Scientist: The target is an archaeal DUF1805 domain-containing protein: MEDFYMIEIRPVEIDGTTVVGVKIGNPDFPENPAIVVLIAKRGLVVCRNFDIDALNERNVTAARVKGLTKIEDALKARIESCTSKARALGVAEGMTGKEALMKLQGGS

The starting design is a 79-residue minibinder: ETIRLNEEEAQKFMLEALQDPEVREEAAQFFSEDELKEMEEELEEGSVSFQDRKHAARYGLLLVAVLRGEIKKLIEENQ

In silico complex, binder last:
């Protein structure tokens, strides 16, 4: 009934394909979520609360964006760093999150 | 179609999902088996809190890995 943290999971449509958005946050502090992540078929777009160097050491396919308060912000945000596996799929710093997600979803 | 879970529901979901070998195999792409066992023990003990940002990031990643595993199962079941 009362819960300080909510996990929100929902589809996000981008250009004819769908990724999954995940948000963990305290509803009393909506501008400061603990987690925002978008899940594509081959990798992730993550918020700055993730240590991108640690994800790279784990061989995770991930790209990090800055300053997200809601799931949709990731689509327009710029990739600030990415892991080696994300780079192998064509992700690069400076891309929008939408462009990165399309590469992670399995586009060539 | 938004799904909302509280902390307890998310923890139970992750523990149950990790019992499925297909989901566990997907999680193994993110975490070593030693890490998975450690996280399962912490979840079972109830010693995990999403209020701690390190815990939130670690277990947020686990939740993501589990969700990818569950989605993969659903895709395979429809083929």
């Amino acid at each position: 009934m009362e819960d300080f943290y909510m996990i929100e999971i929902r589809p996000v449509e981008i250009d004819g394909t769908t990724v999954v958005g995940v948000k963990i946050g305290n509803p009393d502090f909506p501008e400061n979520p603990a987690i925002v992540v978008l899940i594509a078929k081959r990798g992730l777009v993550v918020c700055r609360n993730f240590d991108i160097d640690a994800l790279n050491e784990r061989n995770v396919t991930a790209a990090r964006v800055k300053g997200l308060t809601k799931i949709e912000d990731a689509l327009k945000a710029r990739i600030e760093s990415c892991t080696s596996k994300a780079r192998a799929l064509g992700v690069a710093e400076g891309m929008t999150g939408k462009e990165a997600l399309m590469k992670l979803q399995g586009g060539s | 179609e938004t799904i909302r879970l509280n902390e307890e529901e998310a923890q139970k979901f992750m523990l149950e999902a990790l019992q499925d070998p297909e989901v566990r195999e997907e999680a193994a792409q993110f975490f070593s088996e030693d890490e998975l066992k450690e996280m399962e023990e912490e979840l079972e003990e109830g010693s995990v809190s999403f209020q701690d940002r390190k815990h939130a990031a670690r277990y947020g990643l686990l939740l993501v890995a589990v969700l990818r595993g569950e989605i993969k199962k659903l895709i395979e079941e429809n083929q």

How does it sit?

Colleague: Its first strand pairs with a target strand, binder Ile3 and Leu5 making backbone hydrogen bonds with target Ile9 and Ile7. Binder Phe50 rests against target Tyr5, Ile7 and Ile24, the fourth helix covers a hydrophobic patch around target Ile39, and binder Glu35 forms a salt bridge with target Arg58. All structures and outcomes here are predictions, untested by experiment.

Scientist: What do Leu5Lys, Glu7Arg and Phe50Glu do to affinity?

Colleague: They lower predicted affinity sharply. Binder positions 7 and 50 both lose their packing against target Tyr5, and Glu50 only grazes target Ile24 and Ala34. Putting a charge on that hydrophobic surface is a plausible cause, though the replacements come together.

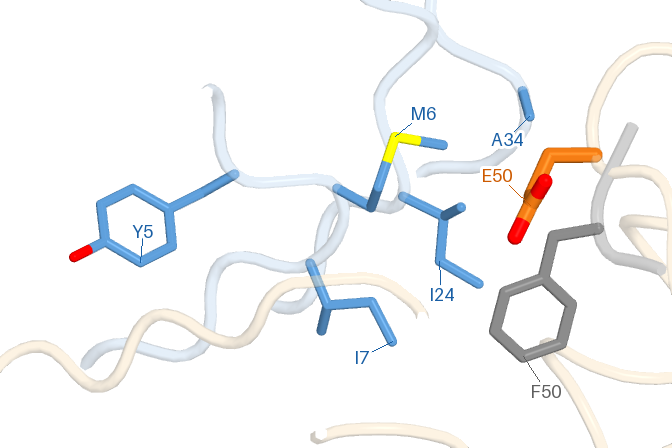
Phe50Glu, with the old side chain gray, the new one orange, and target residues including Tyr5, Ile7 and Ile24 blue. The close-ups each come from a single predicted structure, whose polar contacts are dashed; some don't hold up in repeat predictions, and the text doesn't count them.

Scientist: What happens to binding with Thr2His?

Colleague: It is predicted to stay level. Histidine keeps threonine's contacts with target Glu8 and Arg10 and adds a hydrogen bond to Glu8, without evident benefit. The starting design remains the running best.

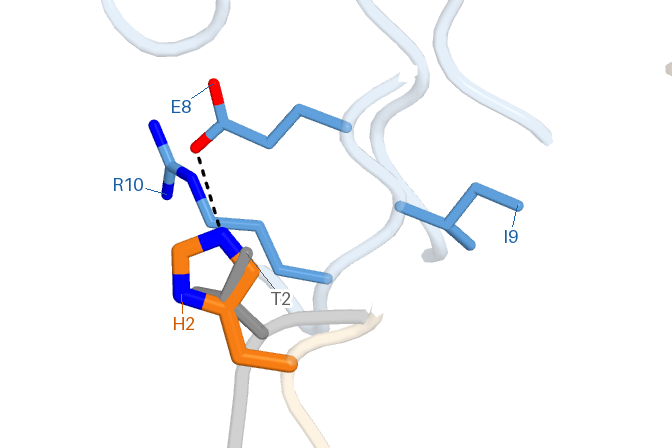
Thr2His beside target Glu8, Ile9 and Arg10.

Scientist: Would Leu5Met, Asn6Thr and Gln51Gly be a step backward?

Colleague: No, a predicted step forward, and all three enter the running best. Binder Met5 keeps the backbone bond to target Ile7 and adds packing against it, Thr6 settles against target Met6, and Gly51 largely releases target Tyr5. Flexible methionine may make the strand pairing snugger, but no single replacement can take the credit.

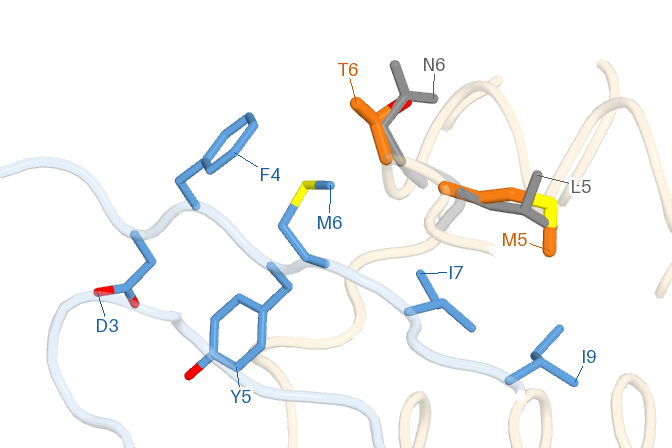
Leu5Met and Asn6Thr with target Tyr5, Met6 and Ile7.

Scientist: How does Ala56Pro affect affinity?

Colleague: It lowers it in the model. Alanine lightly touches target Ala34 and Ile35, and proline brushes only Ile35. Lacking a backbone amide hydrogen, proline may distort the fourth helix; nearby, binder Phe50 loses target Tyr5.

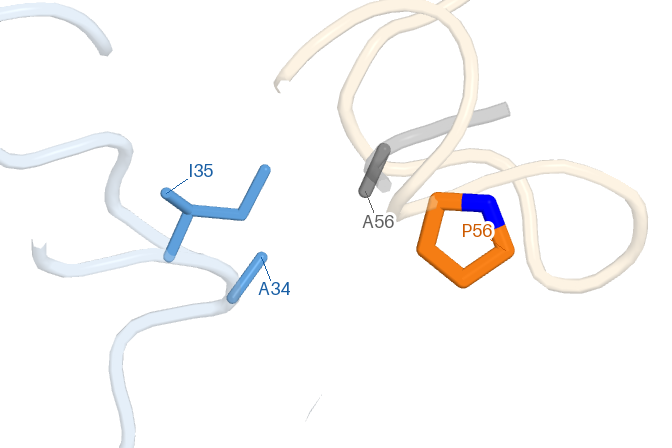
Ala56Pro near target Ala34 and Ile35.

Scientist: And binding with Ile3Val?

Colleague: It is expected to stay level, so isoleucine stays. The hydrogen bonding to target Ile9 runs through the backbone, and the smaller valine preserves it.

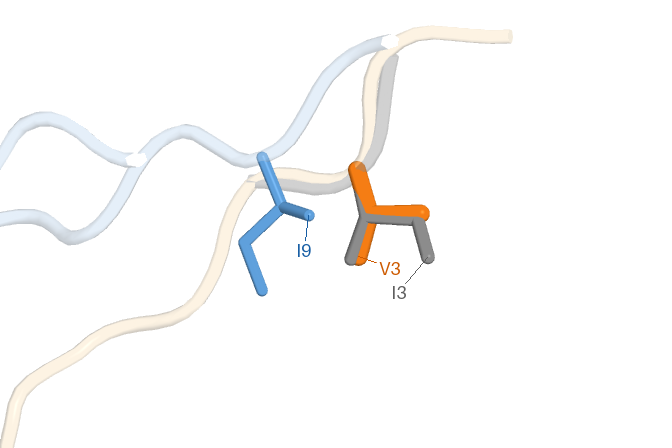
Ile3Val beside target Ile9.

Scientist: Would Ile3Leu set the binder back?

Colleague: No, the prediction is more like standing still. Leucine keeps the same backbone bond and adds packing against target Ile9, but is not adopted.

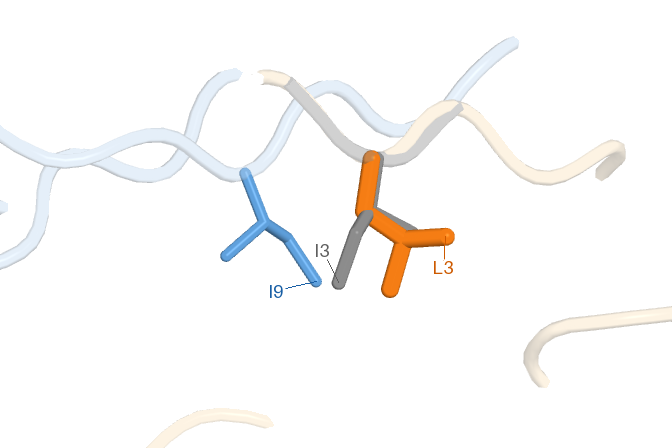
Ile3Leu beside target Ile9.

Scientist: What do Met5Ile, Phe31Tyr and Leu67His do to affinity?

Colleague: Computed affinity falls steeply. The strand pairing slips: binder position 5 bonds to target Tyr5 instead of Ile7, and binder Ile3 to target Ile7 instead of Ile9. Binder Tyr31 scarcely reaches target Arg58, and the more polar His67 trades target Ile9 for Val20. The shifted register may explain much of the loss.

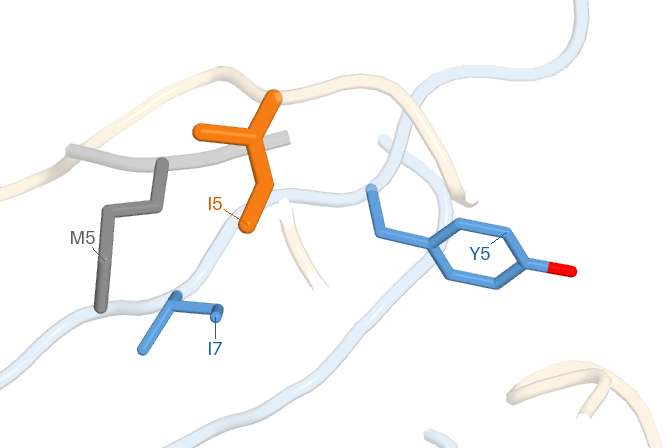
Met5Ile with target Tyr5 and Ile7, the old binder laid onto the new pose.

Scientist: What happens when the binder carries Glu7Tyr, Ala10Glu and Ala56Trp?

Colleague: Predicted binding deteriorates badly. Binder position 7 gives up its backbone bond and packing with target Tyr5, turning toward target Ile24 and Pro27. Binder Glu10 puts a charge against hydrophobic target Ile7. Binder Trp56 gains contact with target Ala34, Ile35 and Asn49, but binder Phe50 loses target Tyr5 and Ile7, perhaps through crowding.

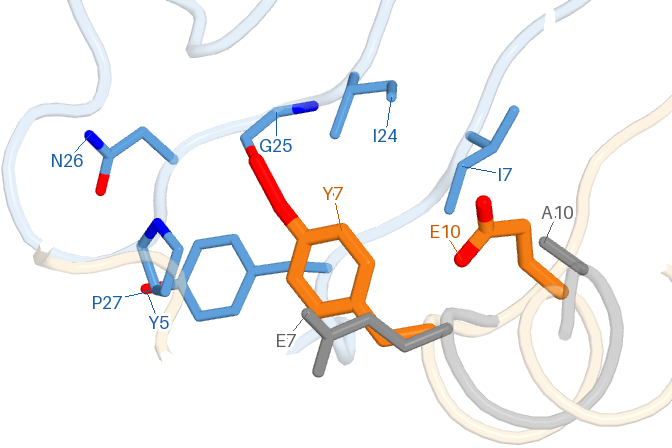
Glu7Tyr and Ala10Glu with target Tyr5, Ile7, Ile24 and Pro27.

Scientist: Would Glu1Arg, Thr2Ala and Phe50Tyr be a step backward?

Colleague: Yes, modelled binding worsens. Binder Arg1 loosens from target Pro11, while Ala2 still meets target Arg10. Binder Tyr50 keeps target Ile24 but exchanges Tyr5 and Ile7 for Met6. Its hydroxyl may suit that hydrophobic site poorly, although this round doesn't isolate it.

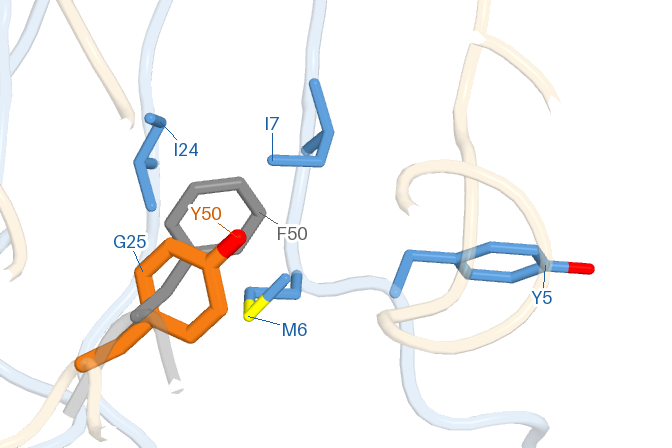
Phe50Tyr among target Tyr5, Met6, Ile7 and Ile24.

Scientist: How do Ala10Pro, Glu35Gln and Ile71Val change affinity?

Colleague: They greatly reduce it in the prediction. Binder Pro10 still touches target Ile7 but may strain the first helix. Neutral Gln35 loses the salt bridge to target Arg58, and the shorter Val71 no longer reaches target Val20. Any of these could contribute.

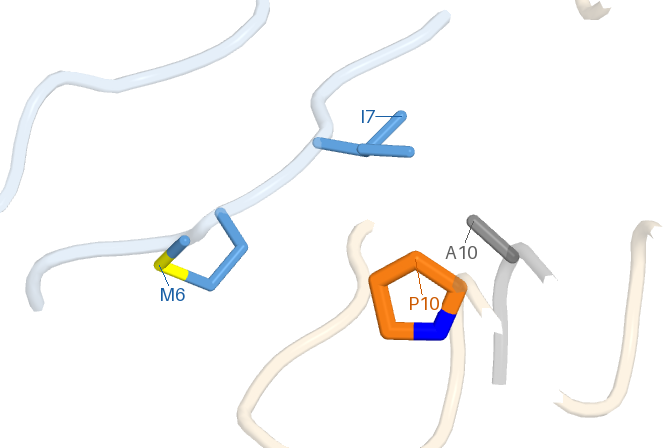
Ala10Pro near target Met6 and Ile7.

Scientist: What becomes of binding with Thr2Arg?

Colleague: It is predicted to hold level. Arginine still lies against target Arg10, now bringing like charges together, and binder Arg4 loses a salt bridge to target Glu8. The contacts don't explain why this is tolerated. Threonine stays.

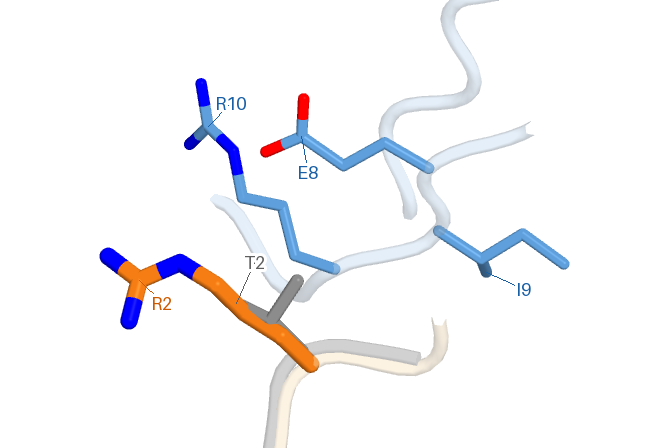
Thr2Arg beside target Glu8, Ile9 and Arg10.

Scientist: Is Ile71Phe a step backward?

Colleague: No, modelled binding stands still, and isoleucine is retained. Both side chains rest on target Val20, so the ring seems to add nothing useful.

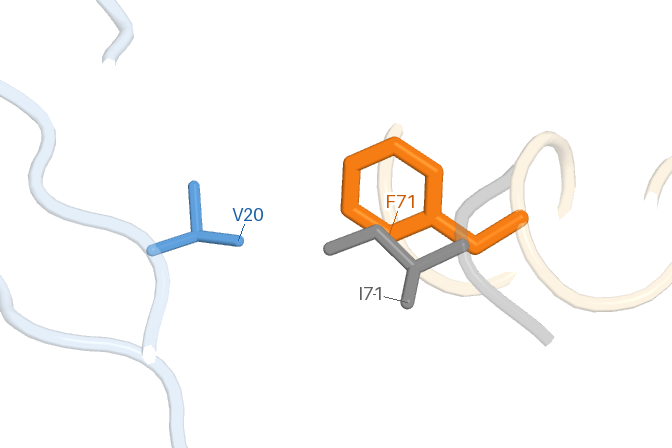
Ile71Phe beside target Val20.

Scientist: What does Leu67Trp do to affinity?

Colleague: Nothing meaningful in the prediction. Tryptophan keeps leucine's contacts with target Ile9 and Ile39 and adds Val20, while binder Phe31 loses target Arg58. The patch apparently accepts extra bulk without rewarding it, and leucine stays.

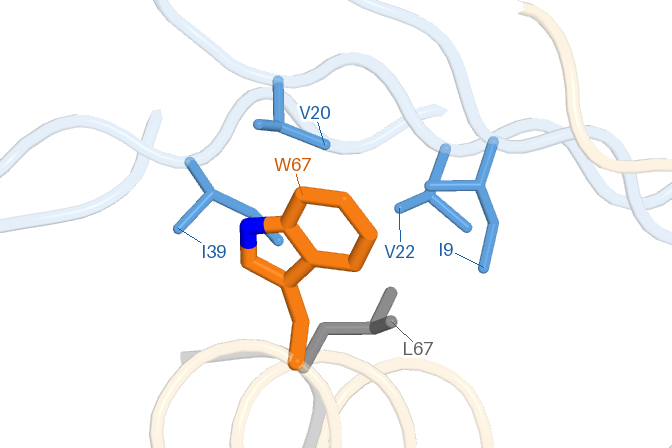
Leu67Trp among target Ile9, Val20, Val22 and Ile39.

Scientist: What happens to binding with Glu1Asn?

Colleague: It is predicted to improve, and Asn1 joins the running best. Glutamate leans on target Pro11, whereas asparagine only skims target Ile9, Arg10 and Pro11; binder Thr2 also regains target Glu8. Removing a negative charge near that glutamate might help, but the contacts give no clear explanation.

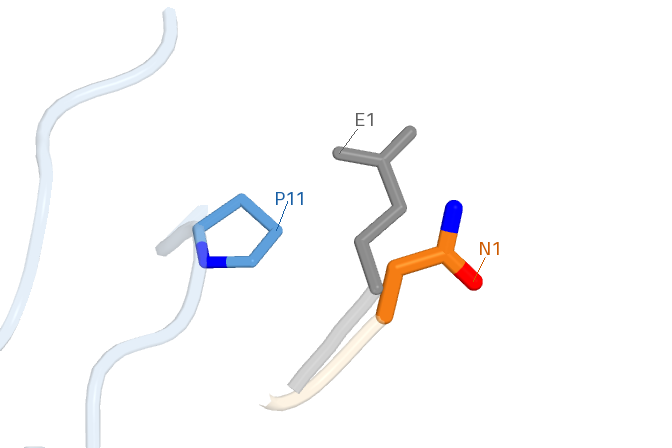
Glu1Asn near target Pro11.

Scientist: Would Asn1Val, Gly51Phe and Ala56Met set things back?

Colleague: Yes, predicted binding worsens greatly. Binder Val1 sits as loosely as asparagine. Binder Phe51 gains target Asp3, Phe4 and Tyr5, and binder Met56 presses on target Tyr5, Ile24, Ala34 and Ile35. However, binder Glu7 loses target Tyr5 and binder Phe50 loses target Ile24, suggesting that the added bulk displaces more useful interactions.

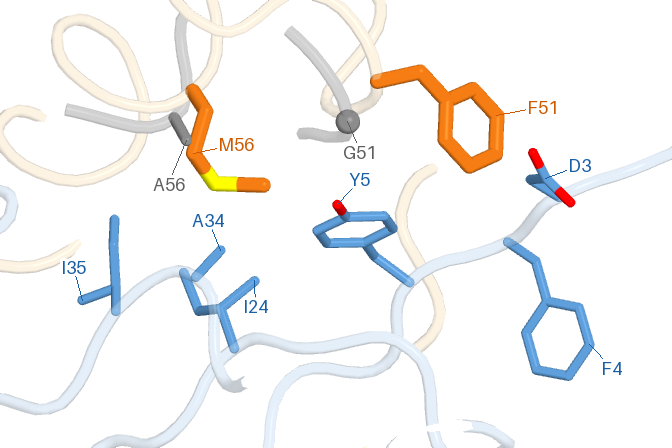
Ala56Met and Gly51Phe with target Phe4, Tyr5, Ile24 and Ile35.

Scientist: How does Glu7Ser affect affinity?

Colleague: Computed affinity holds steady, and glutamate stays. Serine preserves both the backbone bond and the packing with target Tyr5, so the charge appears dispensable.

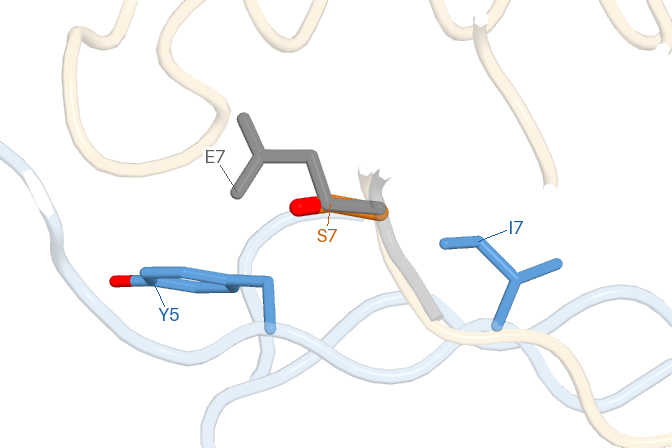
Glu7Ser near target Tyr5 and Ile7.

Scientist: And binding with Pro21Glu, Glu26Gln and Gln29Lys?

Colleague: It is expected to stay level, and none is kept. In the binder's second helix, positions 21 and 26 make no lasting target contact before or after, and position 29 only grazes target Arg58.

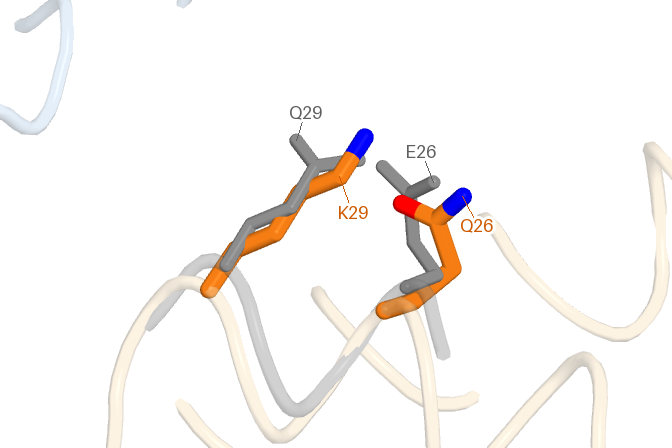
Gln29Lys and Glu26Gln, with no target residue close enough to draw.

Scientist: Would Thr2Asp, Phe31Gln and Leu67Tyr be a step backward?

Colleague: Yes, binding worsens in the model. Binder Asp2 brings a like charge near target Glu8, Gln31 mostly loses target Arg58, and Tyr67 swaps target Ile9 for Val20. Binder Glu7 also lets go of target Tyr5. Repulsion and lost packing may both contribute.

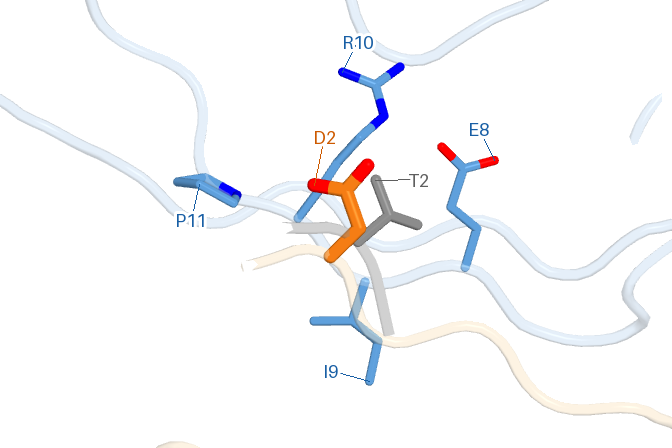
Thr2Asp beside target Glu8 and Arg10.

Scientist: What does Gln29Lys alone do to affinity?

Colleague: Predicted affinity holds steady, so glutamine stays. Either side chain merely brushes target Arg58, probably too lightly for charge to matter.

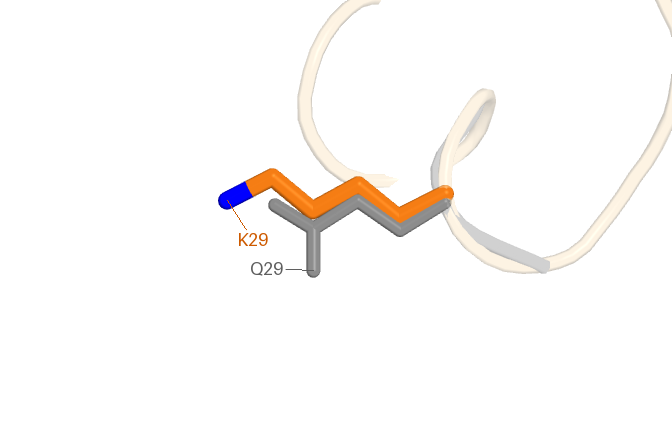
Gln29Lys, with no target residue close enough to draw.

Scientist: Which design is best overall?

Colleague: The one carrying Glu1Asn, Leu5Met, Asn6Thr and Gln51Gly, whose interface is confidently modelled and whose predicted binding is far better than at the start: NTIRMTEEEAQKFMLEALQDPEVREEAAQFFSEDELKEMEEELEEGSVSFGDRKHAARYGLLLVAVLRGEIKKLIEENQ

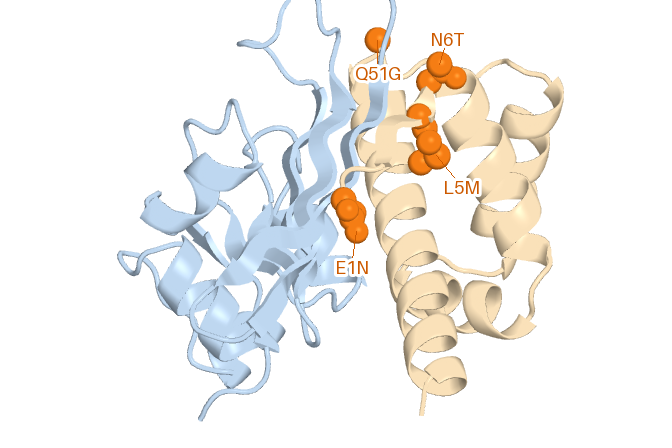
The final complex, with the target pale blue, the binder pale orange, and side chains that differ from the start as orange spheres.

Scientist: So what does this target want from a binder?

Colleague: The predictions favor backbone pairing kept in register, with binder positions 3, 5 and 7 bonded to target Ile9, Ile7 and Tyr5. On the binder, position 3 accepts isoleucine, valine or leucine, and position 7 glutamate or serine. Met5, Thr6 and Gly51 are favored as a group, and asparagine over glutamate at position 1.

They also favor hydrophobic cover: binder Phe50 against target Tyr5, Ile7 and Ile24, binder Leu61 against target Phe50 and Leu55, and binder Val64 and Leu67 around target Ile39. Tryptophan at binder position 67 or phenylalanine at 71 is tolerated without gain. Binder Phe31 and Glu35 offer target Arg58 a ring and an opposite charge.

They disfavor proline at binder position 56. Less certainly, because those replacements come in groups, they disfavor bulk at 56, proline or charge at 10, more polar side chains at 31, 50 and 67, and losing the charge at 35. Extra contacts appear not to pay when they displace the strand pairing or binder Phe50.